# Designing a nanobody against an Acidobacteriota four helix bundle protein

The target is a four helix bundle protein from Acidobacteriota bacterium: MPKNSYRDLVAWQIAMDLVDEIYRTVRAFPKDETYALSLQMRKAAMSIPCNIAEGHGRFSLRDFRHFLREARASGLELETEITIASRQRYIDVEREAILLEQTARVGQVINGLIRHLGQRLHDG

The starting nanobody, numbered sequentially along its chain: EVKLVESGGGLVQPGGSLRLSCAASGSLSIFVTVGWYRQTPGKQRDLVADILNLIDTKYGDSVKGRFTISRDNTKNTVYLQMNSLKPEDTAVYYCYGSDVDSNEYWGQGTQVTVSS

Computed backbone of the complex, before any changes:
């Protein structure tokens, strides 16, 4: 079993949980959105754990931080898309709040990793 | 709330070895950083070793090559293997963790005394 696997990072695990929720949510969107908002939301959600995994595999703290920043940017995009979905009434206020909270938590965990990496790079 | 409890401290002769253990009451996976600090009377706590979870390990300059930090996620325990101990290693050793929100968790400490 590989040590230091990205699959053991909390950030990756909760990002994967968020992907599951986004896929479940967009499945109910109007068919007209399949290649528009639904696609955009799936892409933004998937990009988060993909960037975490890619950054972890780079063996450089600086590169890992770069990819974590990319993951954070995708999280902000997804947050905006969730808000758009709510304004179009594709999801109700309760569902929007749940998704935004989940997305915010993923962002908080990513920011925590970025902060710790920054400290390590300054100290090292 | 996760609690950290150290064990394994004691009296040892110069050149000897000790292994410290830090048991967490919950999952170690909540921590971005876990490790060990030590403190002598009248001084600030100094980093001995830490693990940046799943990324790297850092040691204080005075312990490199002599001390080894490790963790066992199945037992939720962090270890510090201390070899080639010197009188200057005498201190209270504290287990430490920091989560993604930068909350700090400290154990009560365990005394290590290296004396002839």

All structures and binding effects described here are computed, not measured.

## CDR2 and CDR3 at the target's arginines

The first variant puts glycine in place of Asp56 and lysine in place of Ser98. In the binder, Asp56 packs against target Leu61 and forms a salt bridge with Arg120, while Ser98 hydrogen-bonds to target His116. Computed binding drops sharply, and no reliable complex emerges. Removing an acid and adding a base may suit this arginine-rich surface poorly.

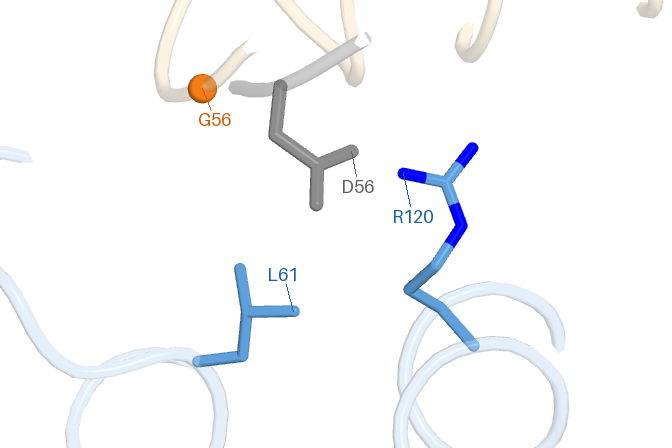
Glycine in place of Asp56 near target Leu61 and Arg120, with the old side chain gray, the new residue orange and the target blue. The close-ups each come from a single predicted structure, whose polar contacts are dashed; the text goes by what most predictions agree on, which may be fewer bonds.

Next come tyrosine in place of Thr33, phenylalanine in place of Ile55 and lysine in place of Val100. Thr33 grazes target His116, Ile55 grazes Leu61 and Phe64, and Val100 rests on Val109 with a backbone hydrogen bond to Arg115. The variant badly underperforms in silico. Its placement is uncertain, but crowding or a lysine near the target's arginines could be responsible.

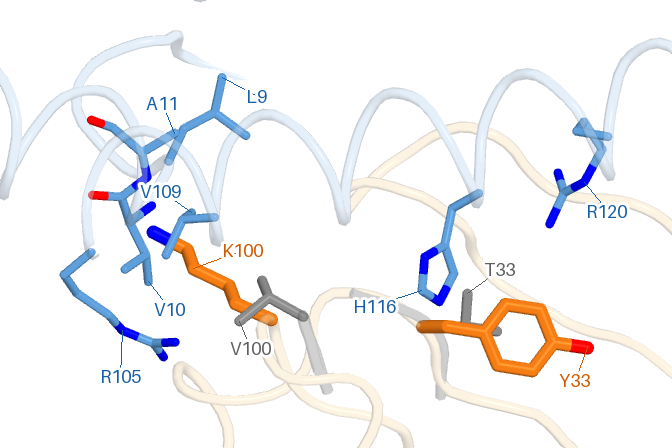
Lysine in place of Val100 and tyrosine in place of Thr33, overlaid on the parent pose near target Val109 and His116.

With tryptophan in place of Asp56 and tyrosine in place of Asp101, the binder gives up salt bridges to target Arg120 and Arg105, respectively. The predicted effect is about neutral. Trp56 lies against target Ser60, Leu61 and Phe64, Tyr101 makes only glancing contact, and binder Asn53 gains a backbone hydrogen bond to target His56. The new packing may offset the lost charge pairs.

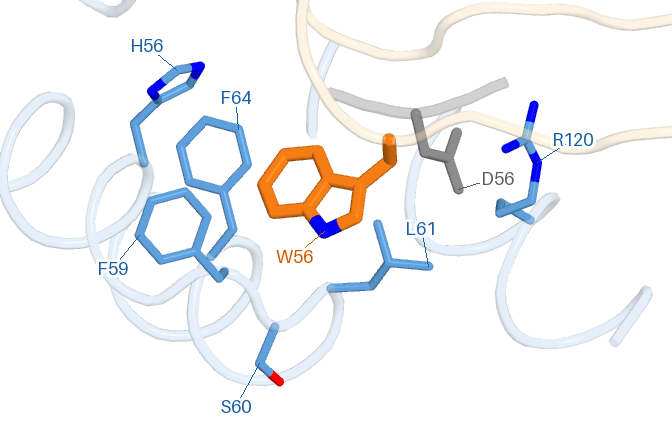
Tryptophan in place of Asp56 beside target Ser60, Leu61, Phe64 and Arg120.

Back on the starting sequence, CDR3 takes valine in place of Asp99, asparagine in place of Asp101 and threonine in place of Ser102. The original residues respectively brush target His116, pair with Arg105 and hydrogen-bond to Arg115. The modelled interaction gets much weaker, with no dependable pose. The loop's loss of negative charge is a plausible cause.

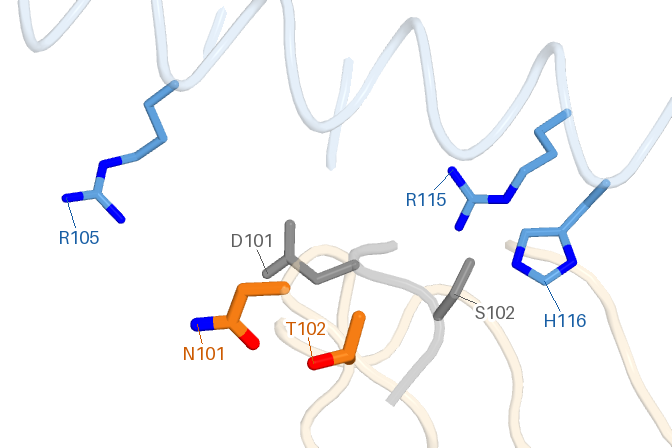
Asparagine in place of Asp101 and threonine in place of Ser102 near target Arg105 and Arg115.

Another variant combines glycine in place of Asp56, arginine in place of Thr57 and phenylalanine in place of Asp99. Asp56 holds target Leu61 and Arg120, whereas Thr57 only skims Arg120 and Asp99 skims His116. The calculation strongly disfavors it and finds no convincing fit. Again, the binder has become more positive opposite a positive surface.

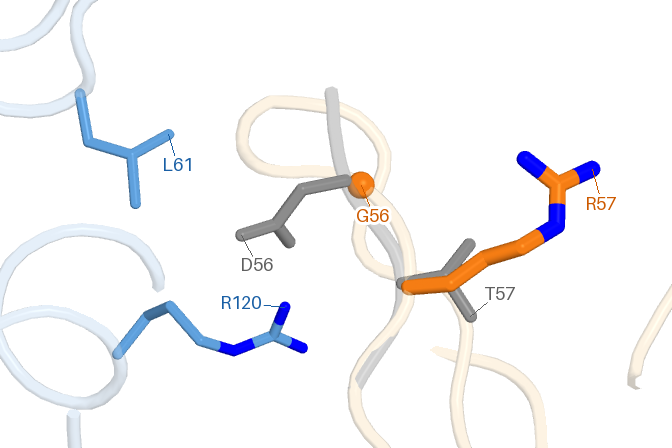
Glycine in place of Asp56 and arginine in place of Thr57, overlaid on the parent pose near target Leu61 and Arg120.

## The Leu9–Phe64 patch and the His116 helix

Now try phenylalanine in place of Leu54, leucine in place of Ile55 and aspartate in place of Ser102. Leu54 sits on target Asp8 and Leu9, Ile55 hardly reaches Leu61 and Phe64, and Ser102 hydrogen-bonds to Arg115. Computed binding goes up, and this becomes the parent sequence.

Phe54 extends to target Asn4, and Leu55 nestles against His56, Phe59, Leu61 and Phe64. Asp102 forms a salt bridge with target Arg115 and a hydrogen bond to His116. Elsewhere, binder Thr33 bonds to His116 and binder Lys58 pairs with Asp123. Fuller packing and better charge matching may both contribute.

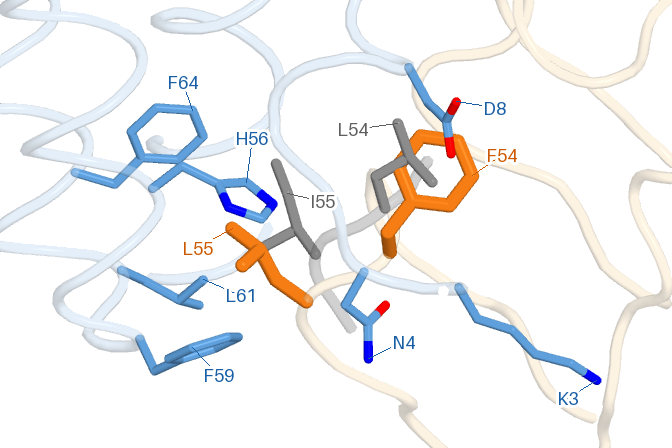
Phenylalanine in place of Leu54 and leucine in place of Ile55 among target Asn4, Asp8, His56, Leu61 and Phe64.

The following variant has alanine in place of Ser98, now marginal at target His116, and serine in place of Asp102, which engages Arg115 and His116. It underperforms in silico. Ala98 remains peripheral, Ser102 only brushes its neighbors, and the Thr33 hydrogen bond and Lys58 salt bridge disappear. Losing the carboxylate is the likelier cause, though it is not tested alone.

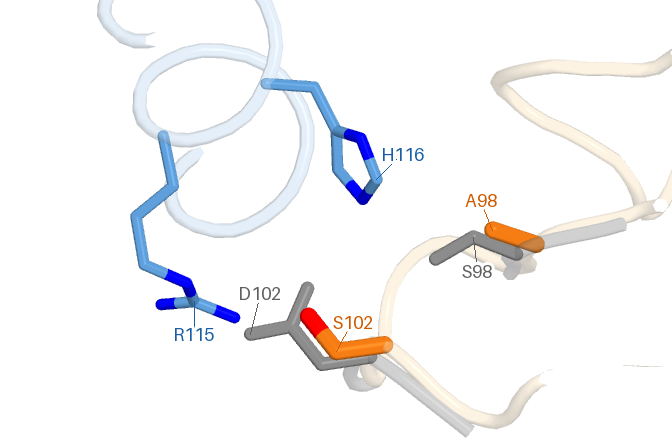
Serine in place of Asp102 and alanine in place of Ser98 near target Arg115 and His116.

Valine in place of Asp56 comes with isoleucine in place of Val100. Asp56 still contacts target Leu61 and Arg120, and Val100 contacts Val109 and Arg115. The predicted effect is strongly negative, with no trustworthy arrangement. Valine may offer neither aspartate's charge nor tryptophan's broad surface, or isoleucine may fit poorly.

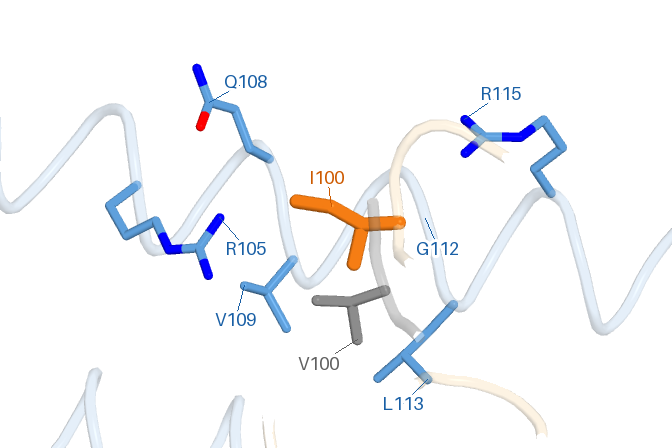
Isoleucine in place of Val100 near target Val109 and Arg115.

Then comes histidine in place of Val32, which packs on target Leu113 and His116, with valine in place of Leu55, which covers the patch around Phe64. The modelled interaction gets stronger, and both substitutions enter the parent sequence. His32 spreads across target Val109, Gly112, Leu113 and His116, while Val55 keeps only Phe64. Binder Asp50 and Phe54 gain backbone hydrogen bonds to target Arg120 and His56, respectively, although Val100 loses its own to Arg115. A smaller residue 55 may let CDR2 settle differently, or the gain may come from histidine's wider reach.

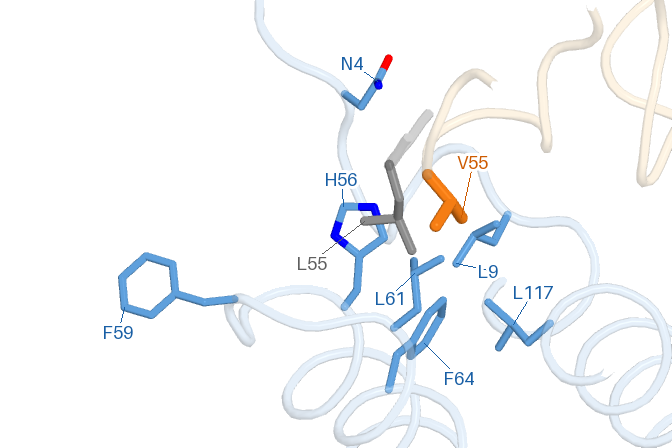
Valine in place of Leu55 near target His56, Leu61 and Phe64.

## CDR2 between Leu9 and Arg120

Consider phenylalanine in place of Leu52 with isoleucine in place of Val100. Leu52 lies against target Leu113, Leu117 and Arg120, and Val100 against Val10 and Val109. Computed binding falls steeply, leaving the pose unresolved. Both variants carrying Ile100 fare poorly, which suggests limited room there without proving it.

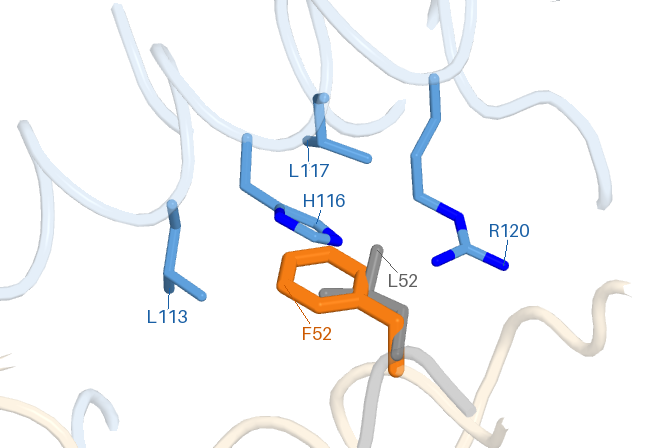
Phenylalanine in place of Leu52 beside target Leu113, Leu117 and Arg120.

Phenylalanine in place of Leu52, at that same site, is next paired with glycine in place of Asp56, which here just packs on target Leu61. This is heavily disfavored by the calculation and yields no credible complex. Gly56 keeps appearing in poor variants, perhaps because it removes packing and loosens the loop.

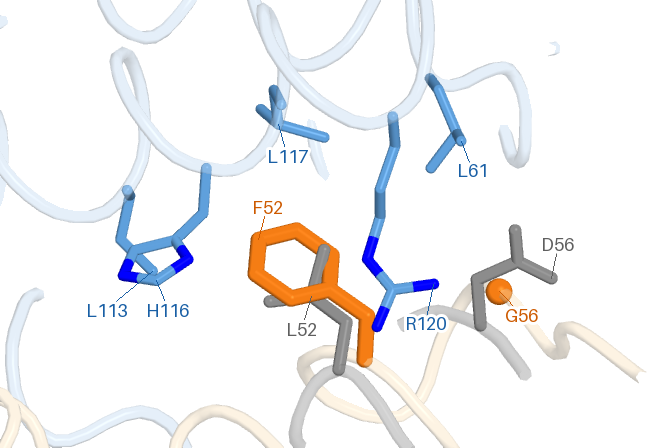
Phenylalanine in place of Leu52 and glycine in place of Asp56 near target Leu61, Leu117 and Arg120.

A different pair is glutamate in place of Leu52 and leucine in place of Phe54. Leu52 adjoins the target's leucines and Arg120; Phe54 covers Asn4, Asp8 and Leu9 and has a backbone bond to His56. The variant falls far short in silico and cannot be placed reliably. Burying a carboxylate among leucines probably costs more than nearby Arg120 can repay.

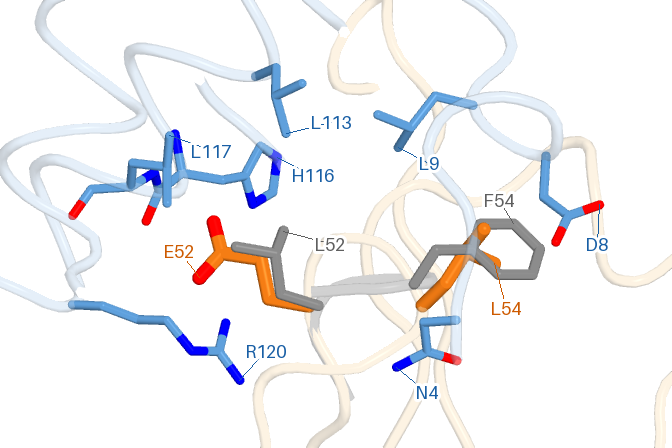
Leucine in place of Phe54 and glutamate in place of Leu52, overlaid on the parent pose near target Leu9, Leu113 and Leu117.

The next variant has glutamine in place of Asp50, leucine in place of Val55 and histidine in place of Lys58. Asp50 forms a salt bridge with target Arg120, Val55 touches Phe64, and Lys58 lies along Arg120 while pairing with Asp123. The modelled interaction weakens greatly, with no settled pose. Leu55 worked in an earlier parent, so the lost charges are the stronger suspects.

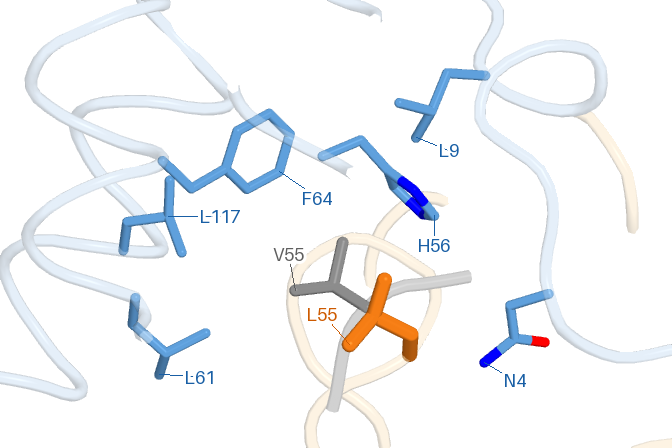
Leucine in place of Val55, overlaid on the parent pose near target His56, Leu61 and Phe64.

Asparagine in place of Asp50, leucine in place of Phe54 and tyrosine in place of Lys58 alter the same charge pairs, plus the residue covering target Asp8 and Leu9. Computed binding goes far down, again without a clear fit. Asparagine keeps aspartate's shape but not its charge, which may matter, although the other substitutions cloud that reading.

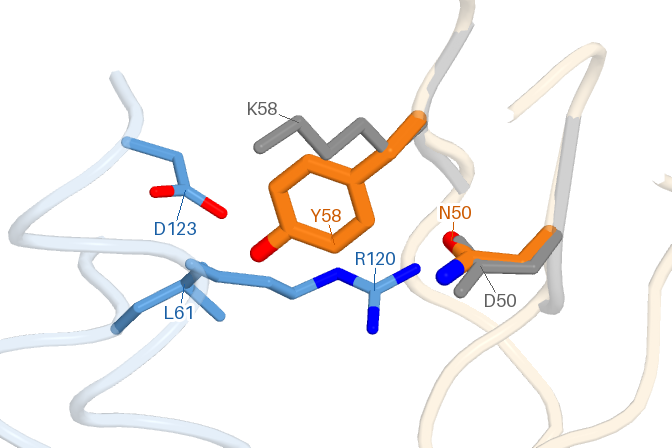
Tyrosine in place of Lys58 and asparagine in place of Asp50, overlaid on the parent pose near target Arg120 and Asp123.

Phenylalanine in place of Leu52 returns with valine in place of Asn53. Leu52 contacts target Leu113, Leu117 and Arg120, while Asn53 scarcely reaches Leu9. The variant outperforms in silico and becomes the parent sequence.

Phe52 packs against target His116, Leu117 and Arg120. Val53 contacts Leu9 and Phe64, with a backbone hydrogen bond to target His56. Binder His32 lets go of Gly112 and Leu113 but hydrogen-bonds to His116, and binder Ser29 meets Asp8. Phe52 is evidently tolerated here, so its earlier poor showings may reflect its partners, or it may need Val53 alongside.

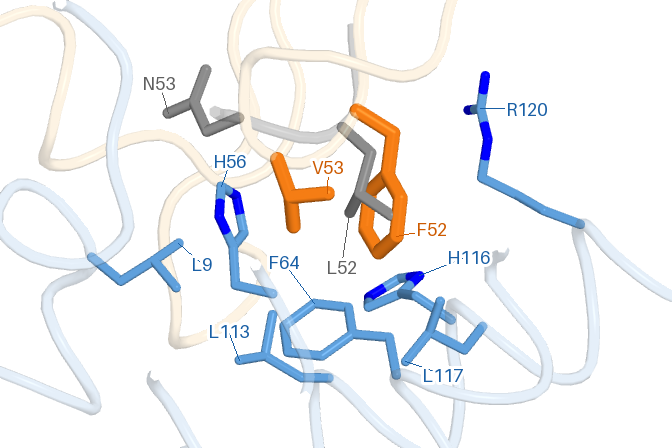
Phenylalanine in place of Leu52 and valine in place of Asn53 among target Leu9, Phe64, His116, Leu117 and Arg120.

Valine in place of Ser29, which touches target Asp8, is tried with glutamine in place of Val53, which contacts Leu9, Phe64 and His56. The predicted effect is sharply negative. Val29 still touches Asp8, and Gln53 keeps Leu9 and the backbone bond but trades Phe64 for Leu113. Binder Asp56 loses a backbone hydrogen bond to target Arg120. A polar amide may suit this greasy patch poorly, but these modest changes hardly explain so large a drop.

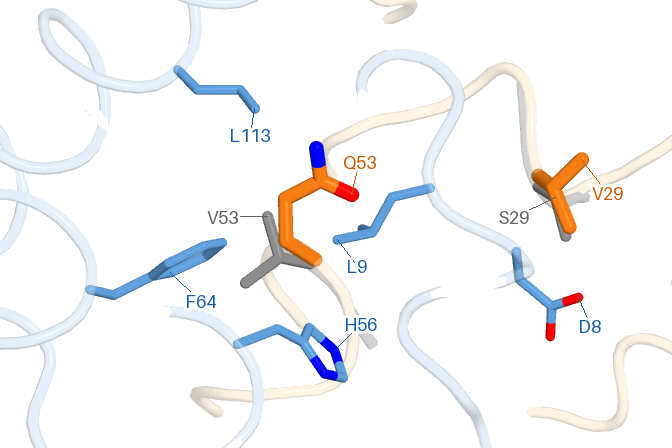
Glutamine in place of Val53 and valine in place of Ser29 near target Asp8, Leu9, Phe64 and Leu113.

Another variant carries histidine in place of Asp50, tyrosine in place of Phe54 and asparagine in place of Thr57. Asp50 pairs with target Arg120, Phe54 rests on Asp8 and Leu9, and Thr57 grazes Arg120. The calculation strongly disfavors it, offering no firm pose. Every replacement of Asp50 has fared badly, consistent with a need for its charge, though none came alone.

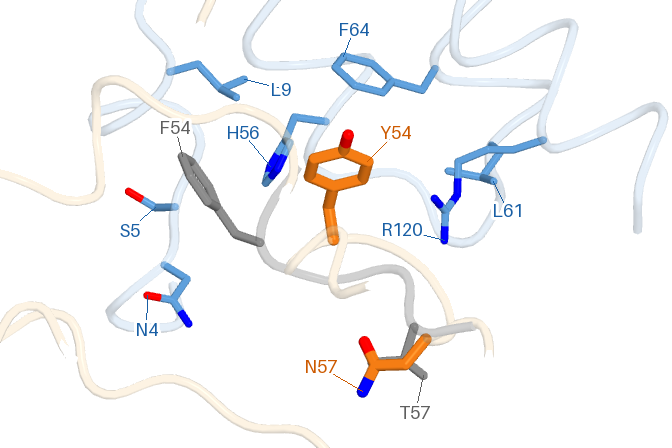
Tyrosine in place of Phe54 and asparagine in place of Thr57, overlaid on the parent pose near target Leu9, His56 and Arg120.

## What this surface asks of a binder

The best design carries His32, Phe52, Val53, Phe54, Val55 and Asp102. Its predicted binding is far better than the starting nanobody's, and its interface is modelled with confidence.

Final sequence: EVKLVESGGGLVQPGGSLRLSCAASGSLSIFHTVGWYRQTPGKQRDLVADIFVFVDTKYGDSVKGRFTISRDNTKNTVYLQMNSLKPEDTAVYYCYGSDVDDNEYWGQGTQVTVSS

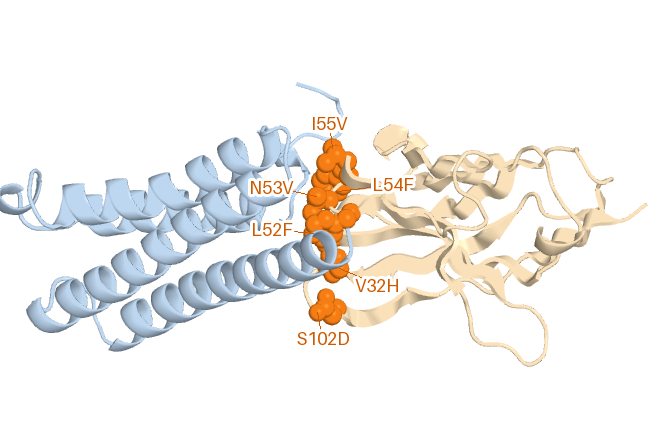
The final complex, with the target pale blue, the binder pale orange and side chains that differ from the start as orange spheres.

The predictions favor a hydrophobic CDR2 core: Phe52 against target His116, Leu117 and Arg120, Val53 on Leu9 and Phe64, and Phe54 over Asp8 and Leu9. Binder His32 supplies a hydrogen bond to target His116, and compact Val100 rests on Val10 and Val109.

Around that core, they favor acids facing the target's arginines: Asp50 and Asp56 at Arg120, Asp101 at Arg105 and Asp102 at Arg115, with binder Lys58 retained alongside Arg120. Aromatics at 56 and 101 are tolerated together but bring no predicted gain.

Since substitutions always came in groups, the warnings are tentative. The predictions argue against adding positive charge, removing Asp50 or Asp102, putting glycine or valine at 56, enlarging Val100, and placing glutamate at 52 or glutamine at 53.